Target, a bacterial dTDP-4-dehydrorhamnose 3,5-epimerase: MLVEQSILKDVKIIRPEIYHDERGSFLELFKSSNFKKFGLPSKFVQENQVFSKQGVLRGLHYQLNYPQGKLVRCIIGAIFDVVVDIRKGSPDFAKFTIIEISAENQIAVFIPEGFAHGYIVTSKESLVLYNCTNEYNPEDEYGIIWNDSILNINWGNQSPIISKKDSCLPSLSNQSFLPVY

Starting binder, a nanobody: QVQLQESGGGLVQAGGSLRLSCAASGRTKSILVMGWFRKAPGKEREFVAAILGFPDQTYYADSVKGRFAFSRDNAKNTVYLQMNSLKPEDTAVYYCVASWAVYQNIDEPEAYSYWGQGTQVTVSS

Structure prediction before any mutation:
Amino acid sequence: MLVEQSILKDVKIIRPEIYHDERGSFLELFKSSNFKKFGLPSKFVQENQVFSKQGVLRGLHYQLNYPQGKLVRCIIGAIFDVVVDIRKGSPDFAKFTIIEISAENQIAVFIPEGFAHGYIVTSKESLVLYNCTNEYNPEDEYGIIWNDSILNINWGNQSPIISKKDSCLPSLSNQSFLPVY
Amino acid sequence: QVQLQESGGGLVQAGGSLRLSCAASGRTKSILVMGWFRKAPGKEREFVAAILGFPDQTYYADSVKGRFAFSRDNAKNTVYLQMNSLKPEDTAVYYCVASWAVYQNIDEPEAYSYWGQGTQVTVSS
């Protein structure tokens, strides 16, 4: 297992070791001792599966008072996974990274607490699996609008499919409820 | 790790053309963006061009738009920079760059994790 640090220093790229033989392949997705060794969370309390069609965009989401670290994988298809540092006072405040996660590349991304998270489906369909360090709390869920003019994220799709909720999220400058660094 | 090897530099007269190549090896499937920077003597590193791993999204510095064309051969993990109508001010060491992620400022050197050794391009008057 290899762990790389992004330019957003707390966002980690996880590259599993993949073993092949004539029957197929094997990899360890989560091993508590390895995650602990690399300073990643060794415990997750909720696991979600999300199936989406091509061009579906979800996010940008975070929880404030019960913040979530997230371990994200794409089991089928491919996504652009987007992570934004929204911690007030962070040297990387309002900086983002885009990472391709796919069944083919087997990359996992660890998204720390205090980051906004979203993704767009780039394949015909996707199956995303992610683990959370805190449970989903709908009363503590906040967000930033996907097409924020200051962030100016290039999602690679000008007409994404977005829920009503996500299309009505505030801009970064209008969001009053941000985590603190 | 990813290794980047540039080739195709050389000496050319003003108005001429060169084609730079960059071959990527190692863990190349994680590369999301590739690009070119250049450094002229006494100047800072300057963004030239970038290509995303997602289709047909290329970016050019204003100083090279319309003269340079960036392309990728996915089968060979190789990118090409076709440089036409070369000027003396294009004289520089050209560096191939790559990253596993796209960051906010694609034209900043800090956005790239992997750098080649560079290839010299010299444009004579």
């Amino acid at each position: 297992m290899l762990v790389e640090q992004s330019i957003l220093k707390d966002v980690k790229i996880i590259r599993p070791e993949i073993y092949h033989d004539e029957r197929g392949s094997f990899l360890e997705l989560f091993k508590s001792s390895n995650f602990k060794k690399f300073g990643l969370p060794s415990k997750f309390v909720q696991e979600n599966q999300v199936f989406s069609k091509q061009g579906v965009l979800r996010g940008l989401h975070y929880q404030l008072n019960y913040p979530q670290g997230k371990l994200v994988r794409c089991i089928i298809g491919a996504i652009f996974d987007v992570v934004v540092d929204i911690r007030k006072g962070s040297p990387d405040f309002a900086k983002f990274t885009i990472i391709e996660i796919s069944a083919e590349n087997q990359i996992a991304v660890f998204i720390p607490e205090g980051f906004a998270h979203g993704y767009i489906v780039t394949s015909k369909e996707s199956l995303v699996l992610y683990n959370c360090t805190n449970e989903y709390n709908p009363e503590d869920e906040y967000g930033i609008i996907w097409n924020d003019s200051i962030l100016n994220i290039n999602w690679g799709n000008q007409s994404p499919i977005i829920s009503k909720k996500d299309s009505c999220l505030p801009s970064l400058s209008n969001q009053s409820f941000l985590p603190v660094y | 790790q990813v290794q980047l090897q540039e080739s195709g530099g050389g000496l050319v007269q003003a108005g001429g053309s060169l084609r730079l190549s960059c071959a990527a090896s190692g863990r190349t499937k994680s590369i999301l963006v590739m690009g070119w920077f250049r450094k002229a003597p006494g100047k800072e590193r300057e963004f030239v061009a970038a290509i995303l791993g997602f289709p047909d999204q290329t970016y050019y510095a204003d100083s090279v738009k319309g003269r340079f064309a960036f392309s990728r051969d996915n089968a060979k993990n190789t990118v090409y920079l076709q440089m036409n109508s070369l000027k003396p001010e294009d004289t520089a060491v050209y560096y191939c760059v790559a990253s596993w992620a796209v960051y906010q400022n694609i034209d900043e050197p800090e956005a790239y994790s992997y750098w080649g050794q560079g290839t010299q391009v010299t444009v004579s008057s």

The target's site comprises strand residues Arg15, Phe80 and Ala94 to Glu100, plus loop residues Ser6, Ile7, Glu104, Leu151 and Asn154 to Gly156. Numbering is sequential along each chain, with no antibody scheme. Every structure and binding outcome here is computed, not measured. All mutations are in the binder, and each design is compared with the template, the best design so far.

## Design 1

Q: Does p.Val102Phe/p.Gln104Val undermine what the template already does well?

A: Yes, predicted binding weakens. In the template's CDR3, Val102 rests against the target's Ile98, their backbones hydrogen bonded, and Gln104 lies against the target's Phe96. The variant cannot be placed reliably. Extra bulk at 102 or lost polarity at 104 could be responsible.

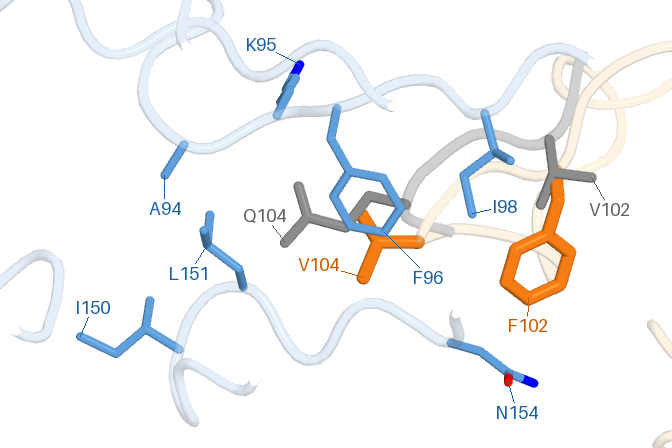
Mutations p.Val102Phe/p.Gln104Val near target Phe96 and Ile98, with old side chains gray, new ones orange and target residues blue. The close-ups each come from a single predicted structure, whose polar contacts are dashed; a bond that most other predictions lack is treated as absent in the text.

## Design 2

Q: Does p.Ser30Ile/p.Leu52Met show enhanced affinity over the template?

A: No, modelled affinity is diminished. Ser30 in CDR1 hydrogen bonds to the target's Arg15, which an isoleucine side chain cannot do, while Leu52 in CDR2 only grazes the target's Asn154. No dependable pose emerges, and the two effects cannot be separated.

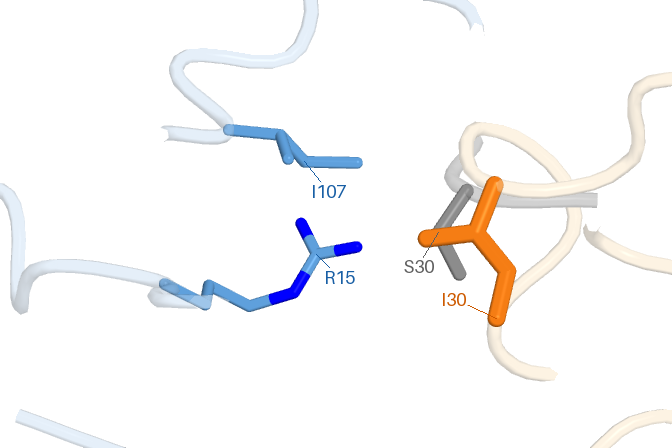
Mutation p.Ser30Ile with target Arg15 and Ile107.

## Design 3

Q: Is p.Ala101Leu/p.Tyr103Ile a good or bad idea for binding?

A: A bad idea; predicted binding drops. In CDR3, Ala101 skims the target's Thr97 to Ile99, while Tyr103 lies against target Ser6, Ile7 and Thr97 and hydrogen bonds to Ile7's backbone. The variant's placement is uncertain. Leucine may crowd the strand, or isoleucine may poorly replace a flat ring.

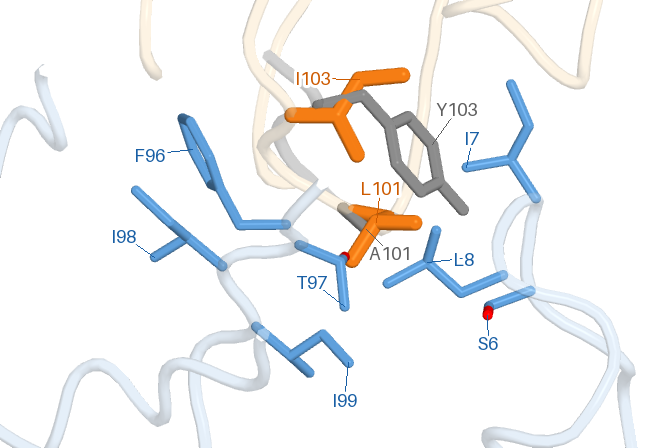
Mutations p.Ala101Leu/p.Tyr103Ile, laid onto the earlier design's pose, with target Ile7 and Thr97 to Ile99.

## Design 4

Q: How does p.Ser30Glu/p.Tyr103Asp compare with the template in affinity?

A: It is predicted to fall short. Glu30 could in principle pair with the target's Arg15, but Asp103 substitutes a small charged group for a ring beside the target's greasy Ile7. That cost is plausible but unproven, since both positions change and no trustworthy pose results.

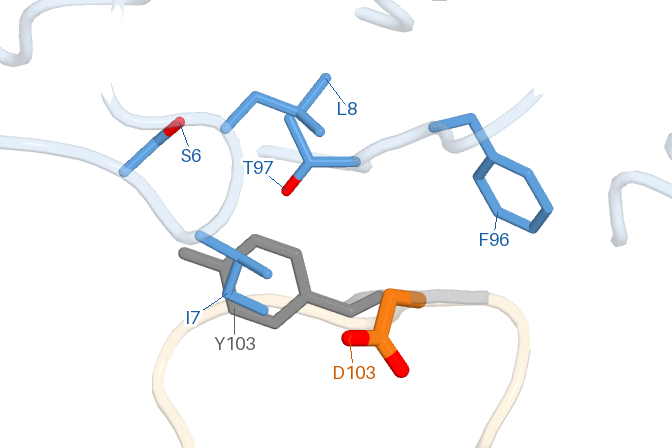
Mutation p.Tyr103Asp with target Ser6, Ile7 and Thr97.

## Design 5

Q: Would p.Phe54Trp bind better or worse than the template?

A: Neither; it is expected to bind about the same. Phe54 in CDR2 leans on the target's Phe80. Tryptophan keeps that contact and also reaches target Gly156, so a larger ring seems to fit without adding much. The template is unchanged.

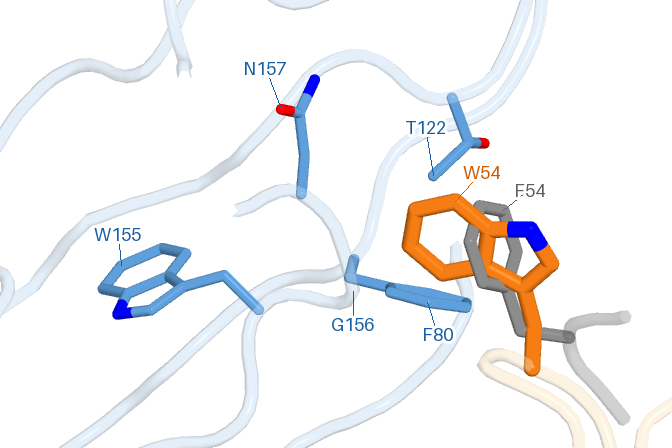
Mutation p.Phe54Trp with target Phe80 and Gly156.

## Design 6

Q: Is p.Gln104Asn a gain or a loss for binding?

A: Seemingly a large gain, by prediction. Gln104 simply touches the target's Phe96. Asparagine, one methylene shorter, hydrogen bonds to the backbone of target Ala94 and Phe96 and nestles against Lys95 and Phe96. The shorter reach apparently aligns its amide with the strand's backbone. This design becomes the template.

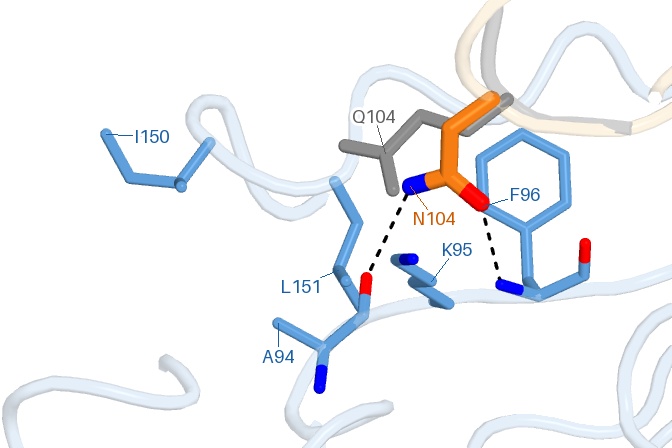
Mutation p.Gln104Asn with target Ala94, Lys95 and Phe96.

## Design 7

Q: Does p.Phe54Tyr/p.Pro55Thr undermine the template's hold on the target?

A: No, it builds on it, with better predicted binding. Tyr54 retains the contact with target Phe80, adds Asn154 and Gly156, and hydrogen bonds to Asn154's backbone. Thr55, like the proline, touches target Gly156. Elsewhere, the binder's Leu52 settles against Asn154, and its Tyr103 loses the bond to Ile7's backbone.

The new hydroxyl is an appealing explanation, but threonine may also help by loosening CDR2. Both mutations join the template.

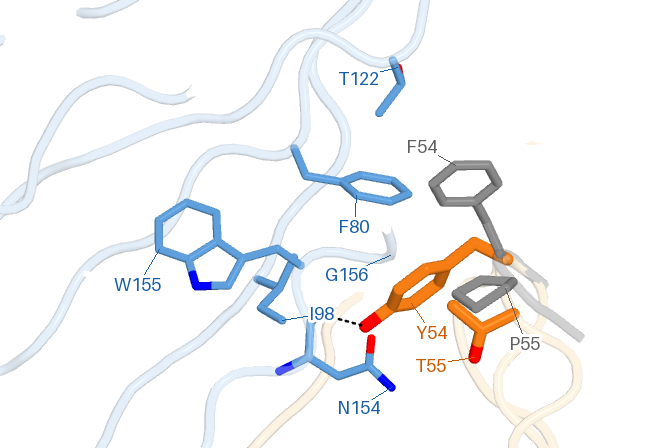
Mutations p.Phe54Tyr/p.Pro55Thr with target Phe80, Asn154 and Gly156.

## Design 8

Q: Does p.Tyr103Phe show enhanced affinity over the template?

A: No, predicted affinity is comparable. Tyr103 now touches the target's Ile7 and Lys95 and hydrogen bonds to the latter. Phenylalanine gives up that bond and sits against Ile7 and Thr97, suggesting that the ring matters more than its hydroxyl. The template keeps tyrosine.

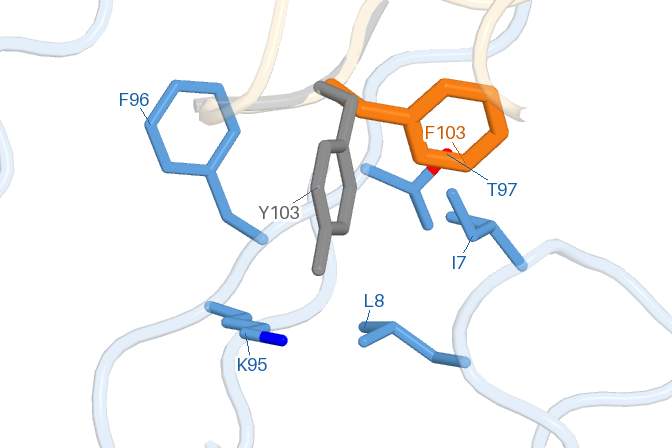
Mutation p.Tyr103Phe with target Ile7, Lys95 and Thr97.

## Design 9

Q: What about p.Tyr54Leu: good idea or bad?

A: A bad idea; modelled binding drops sharply. Tyr54 spans the target's Phe80, Asn154 and Gly156 and bonds to Asn154's backbone, whereas the leucine variant finds no reliable pose. Since phenylalanine and tryptophan both serve here in earlier designs, the missing ring probably matters beyond the missing hydroxyl.

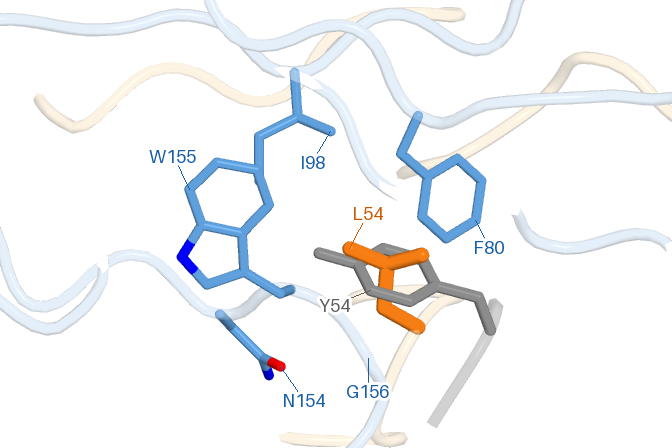
Mutation p.Tyr54Leu with target Phe80, Asn154 and Gly156.

## Design 10

Q: How does the affinity of p.Asn104Pro compare with the template's?

A: It falls short in the prediction. Proline still touches the target's Lys95 and Phe96, but the hydrogen bonds to the Ala94 and Phe96 backbone disappear. With neither a side-chain amide nor a backbone NH, it seems to fill the space without satisfying the strand's polar groups.

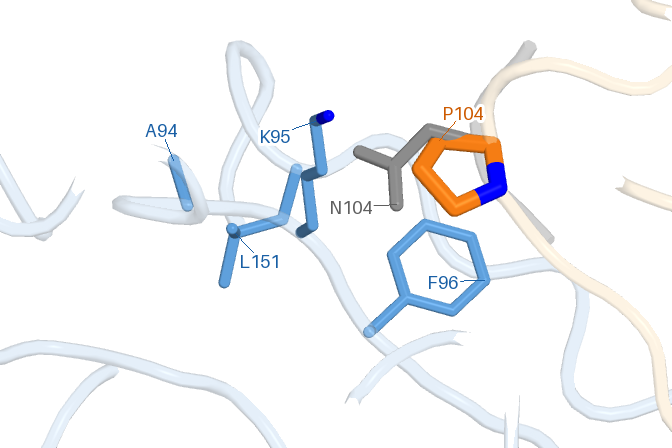
Mutation p.Asn104Pro with target Ala94, Lys95 and Phe96.

## Design 11

Q: Would p.Leu32Gln bind better or worse than the template?

A: Much worse, as computed. Leu32 in CDR1 fits against the target's Phe80 and Ile99, while glutamine only brushes Phe80 and Glu100. A polar amide is likely a poor match for this hydrophobic patch, which offers little to repay the loss of surrounding water.

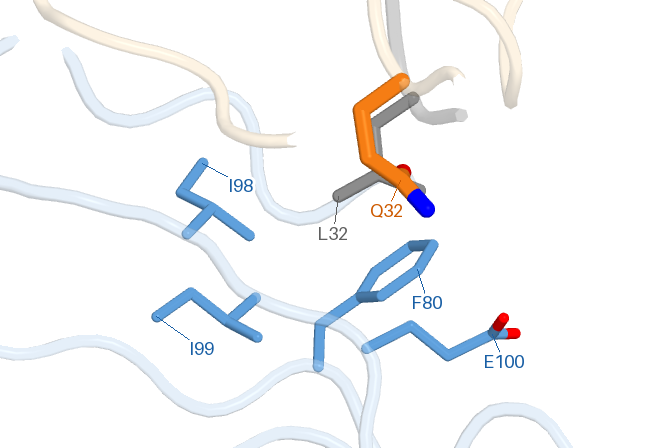
Mutation p.Leu32Gln with target Phe80, Ile99 and Glu100.

## Design 12

Q: Is p.Leu32Val/p.Asn104Asp a gain or a loss?

A: Seemingly a large loss in predicted binding. The variant has no credible pose. Valine may be too short to reach the target's Phe80 and Ile99 as leucine does. Aspartate has asparagine's shape, but its charged side chain cannot donate hydrogen bonds to the target's backbone. Either could account for the loss.

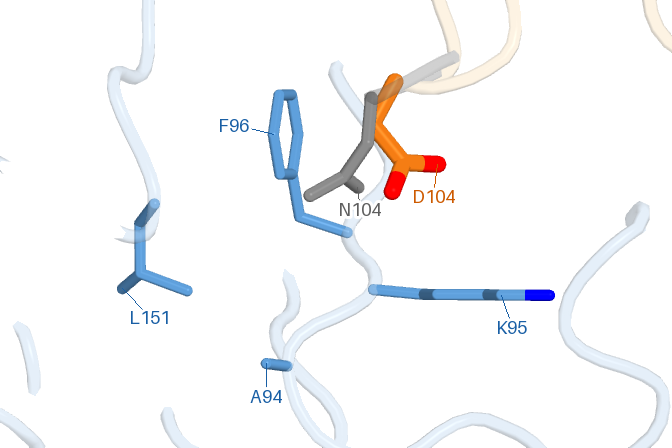
Mutation p.Asn104Asp with target Ala94, Lys95 and Phe96.

## Design 13

Q: Does p.Val102Ile/p.Asn104Tyr undermine what the template does well?

A: Yes, predicted binding declines. Ile102 preserves valine's contacts with the target's Thr97 and Ile98. Tyr104 still touches target Lys95 and Phe96, reaches Leu8, and hydrogen bonds to Lys95 and, backbone to backbone, to Phe96. The binder's Leu32 also gains contact with target Glu100.

These additions do not explain a decline. The lost bond to the target's Ala94 might, although neither mutation is tested alone.

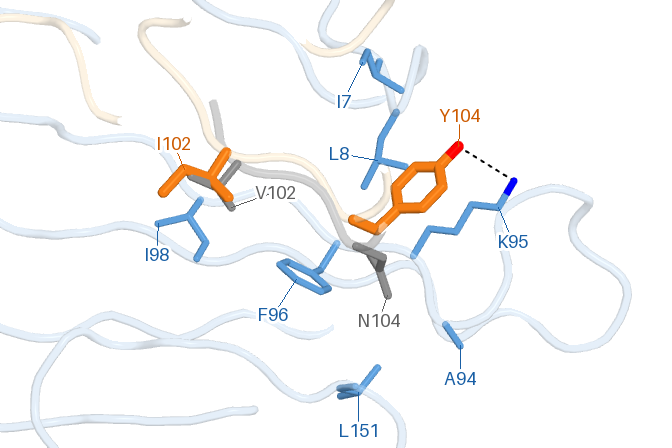
Mutations p.Val102Ile/p.Asn104Tyr with target Leu8, Ala94 to Phe96 and Ile98.

## Design 14

Q: Does p.Tyr54Arg/p.Tyr103Arg show enhanced affinity over the template?

A: No, expected affinity is greatly diminished. The rings that meet the target's Phe80 and Ile7 both give way to flexible, positive side chains, and the pose becomes uncertain. Lost packing is a likely cause, and Arg103 might also be repelled by the target's Lys95.

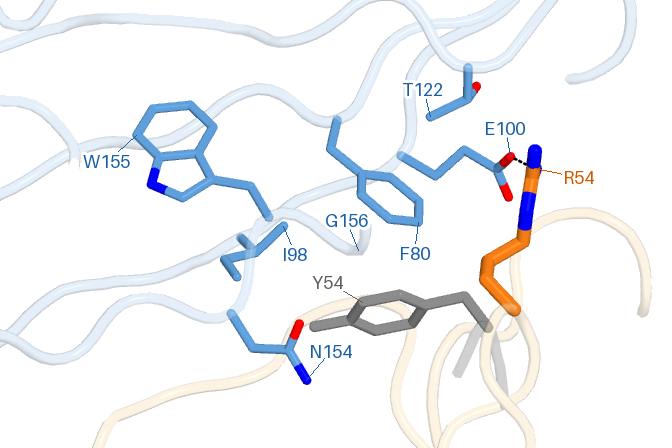
Mutation p.Tyr54Arg with target Phe80, Asn154 and Gly156.

## Design 15

Q: Is p.Trp100Phe/p.Ala111Val a good or bad idea for binding?

A: A good idea; predicted affinity rises. In CDR3, Trp100 presses against the target's Ile13 and Ile99, whereas phenylalanine only skirts Arg15, Ile98 and Ile99. Valine at 111 turns alanine's faint touch on target Ile7 into close hydrophobic contact. That contact may drive the gain, though shedding bulk at 100 could too. Both mutations enter the template.

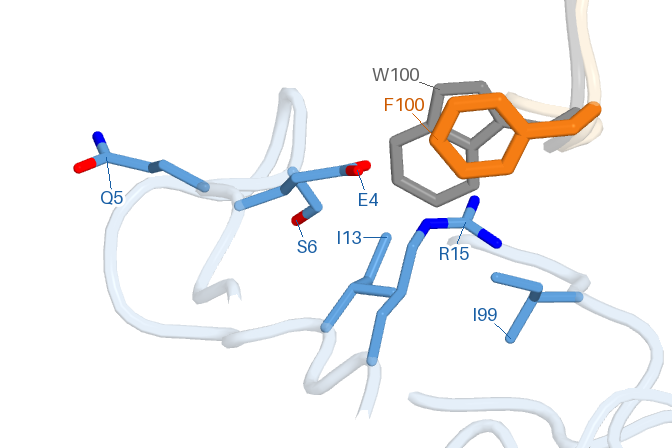
Mutation p.Trp100Phe with target Ile13, Arg15 and Ile99.

## Design 16

Q: How does p.Phe100Lys compare with the template in affinity?

A: It matches it closely in the model. Phe100 makes only light contacts, and lysine merely grazes the target's Ile98. The binder's Arg27 is no longer near the like-charged target Arg15, while its Leu32 loses contact with Ile98. These shifts may cancel, and position 100 appears tolerant. The template keeps phenylalanine.

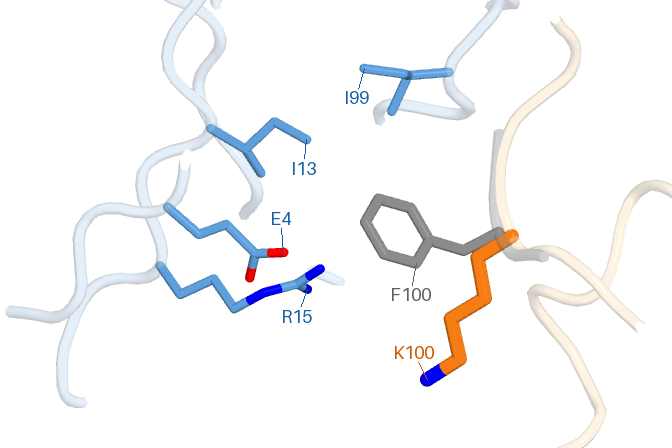
Mutation p.Phe100Lys with target Ile13, Arg15 and Ile99.

## Design 17

Q: Would p.Asn104Ile bind better or worse than the template?

A: Far worse, according to the prediction. Isoleucine is similar in size to asparagine, but its branched hydrocarbon cannot hydrogen bond to the backbone of the target's Ala94 and Phe96. No reliable pose is found, consistent with this spot needing a well-placed polar group.

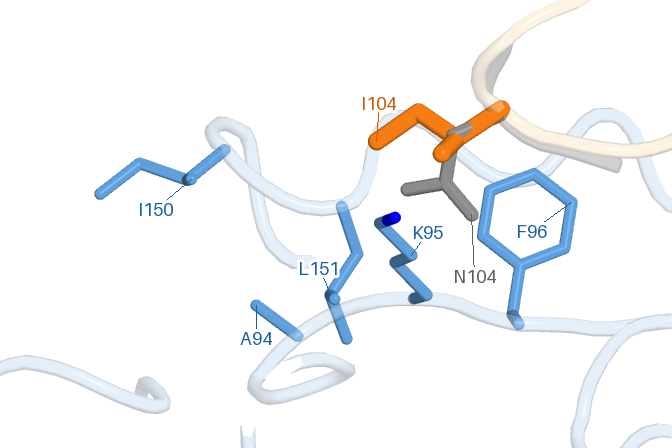
Mutation p.Asn104Ile, laid onto the earlier design's pose, with target Ala94 to Phe96.

## The best design

Design 15 is the best overall, carrying p.Phe54Tyr/p.Pro55Thr/p.Trp100Phe/p.Gln104Asn/p.Ala111Val. Its interface is modelled with confidence, and it is predicted to bind far better than the starting nanobody.

Final sequence: QVQLQESGGGLVQAGGSLRLSCAASGRTKSILVMGWFRKAPGKEREFVAAILGYTDQTYYADSVKGRFAFSRDNAKNTVYLQMNSLKPEDTAVYYCVASFAVYNNIDEPEVYSYWGQGTQVTVSS

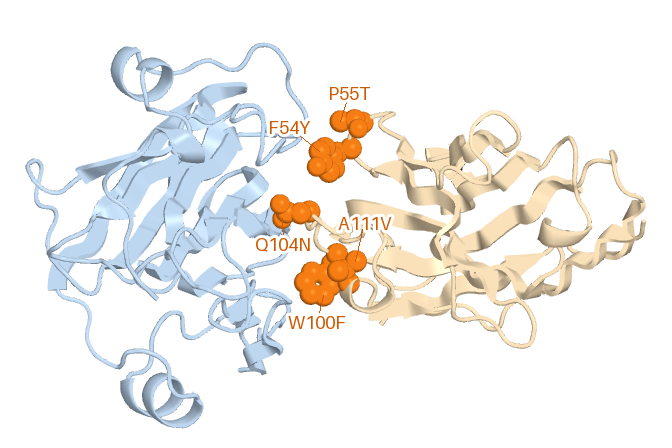
The whole final complex, with the target pale blue, the binder pale orange and side chains that differ from the start as orange spheres.

## What the target wants

The predictions favor a CDR3 that follows the target's strand from Ala94 to Ile98. Binder position 104 does best with asparagine, whose short, neutral amide can bond to that backbone, and Val102 pairs its own backbone with Ile98. An aromatic ring at 103, tyrosine or phenylalanine, covers the target's Ile7, joined by Val111.

Around the target's Phe80, the predictions favor hydrophobic leucine at binder position 32 and an aromatic residue at 54, where tyrosine also bonds to the target's Asn154. Position 100 accepts phenylalanine or lysine. The binder's Lys29 forms a salt bridge with target Glu104 in both the starting and final designs, but its contribution is untested.

The clearest things to avoid are glutamine at 32, leucine at 54, and proline or isoleucine at 104. Charged replacements at 54, 103 and 104 also fare poorly in the predictions, though each is seen only alongside another mutation.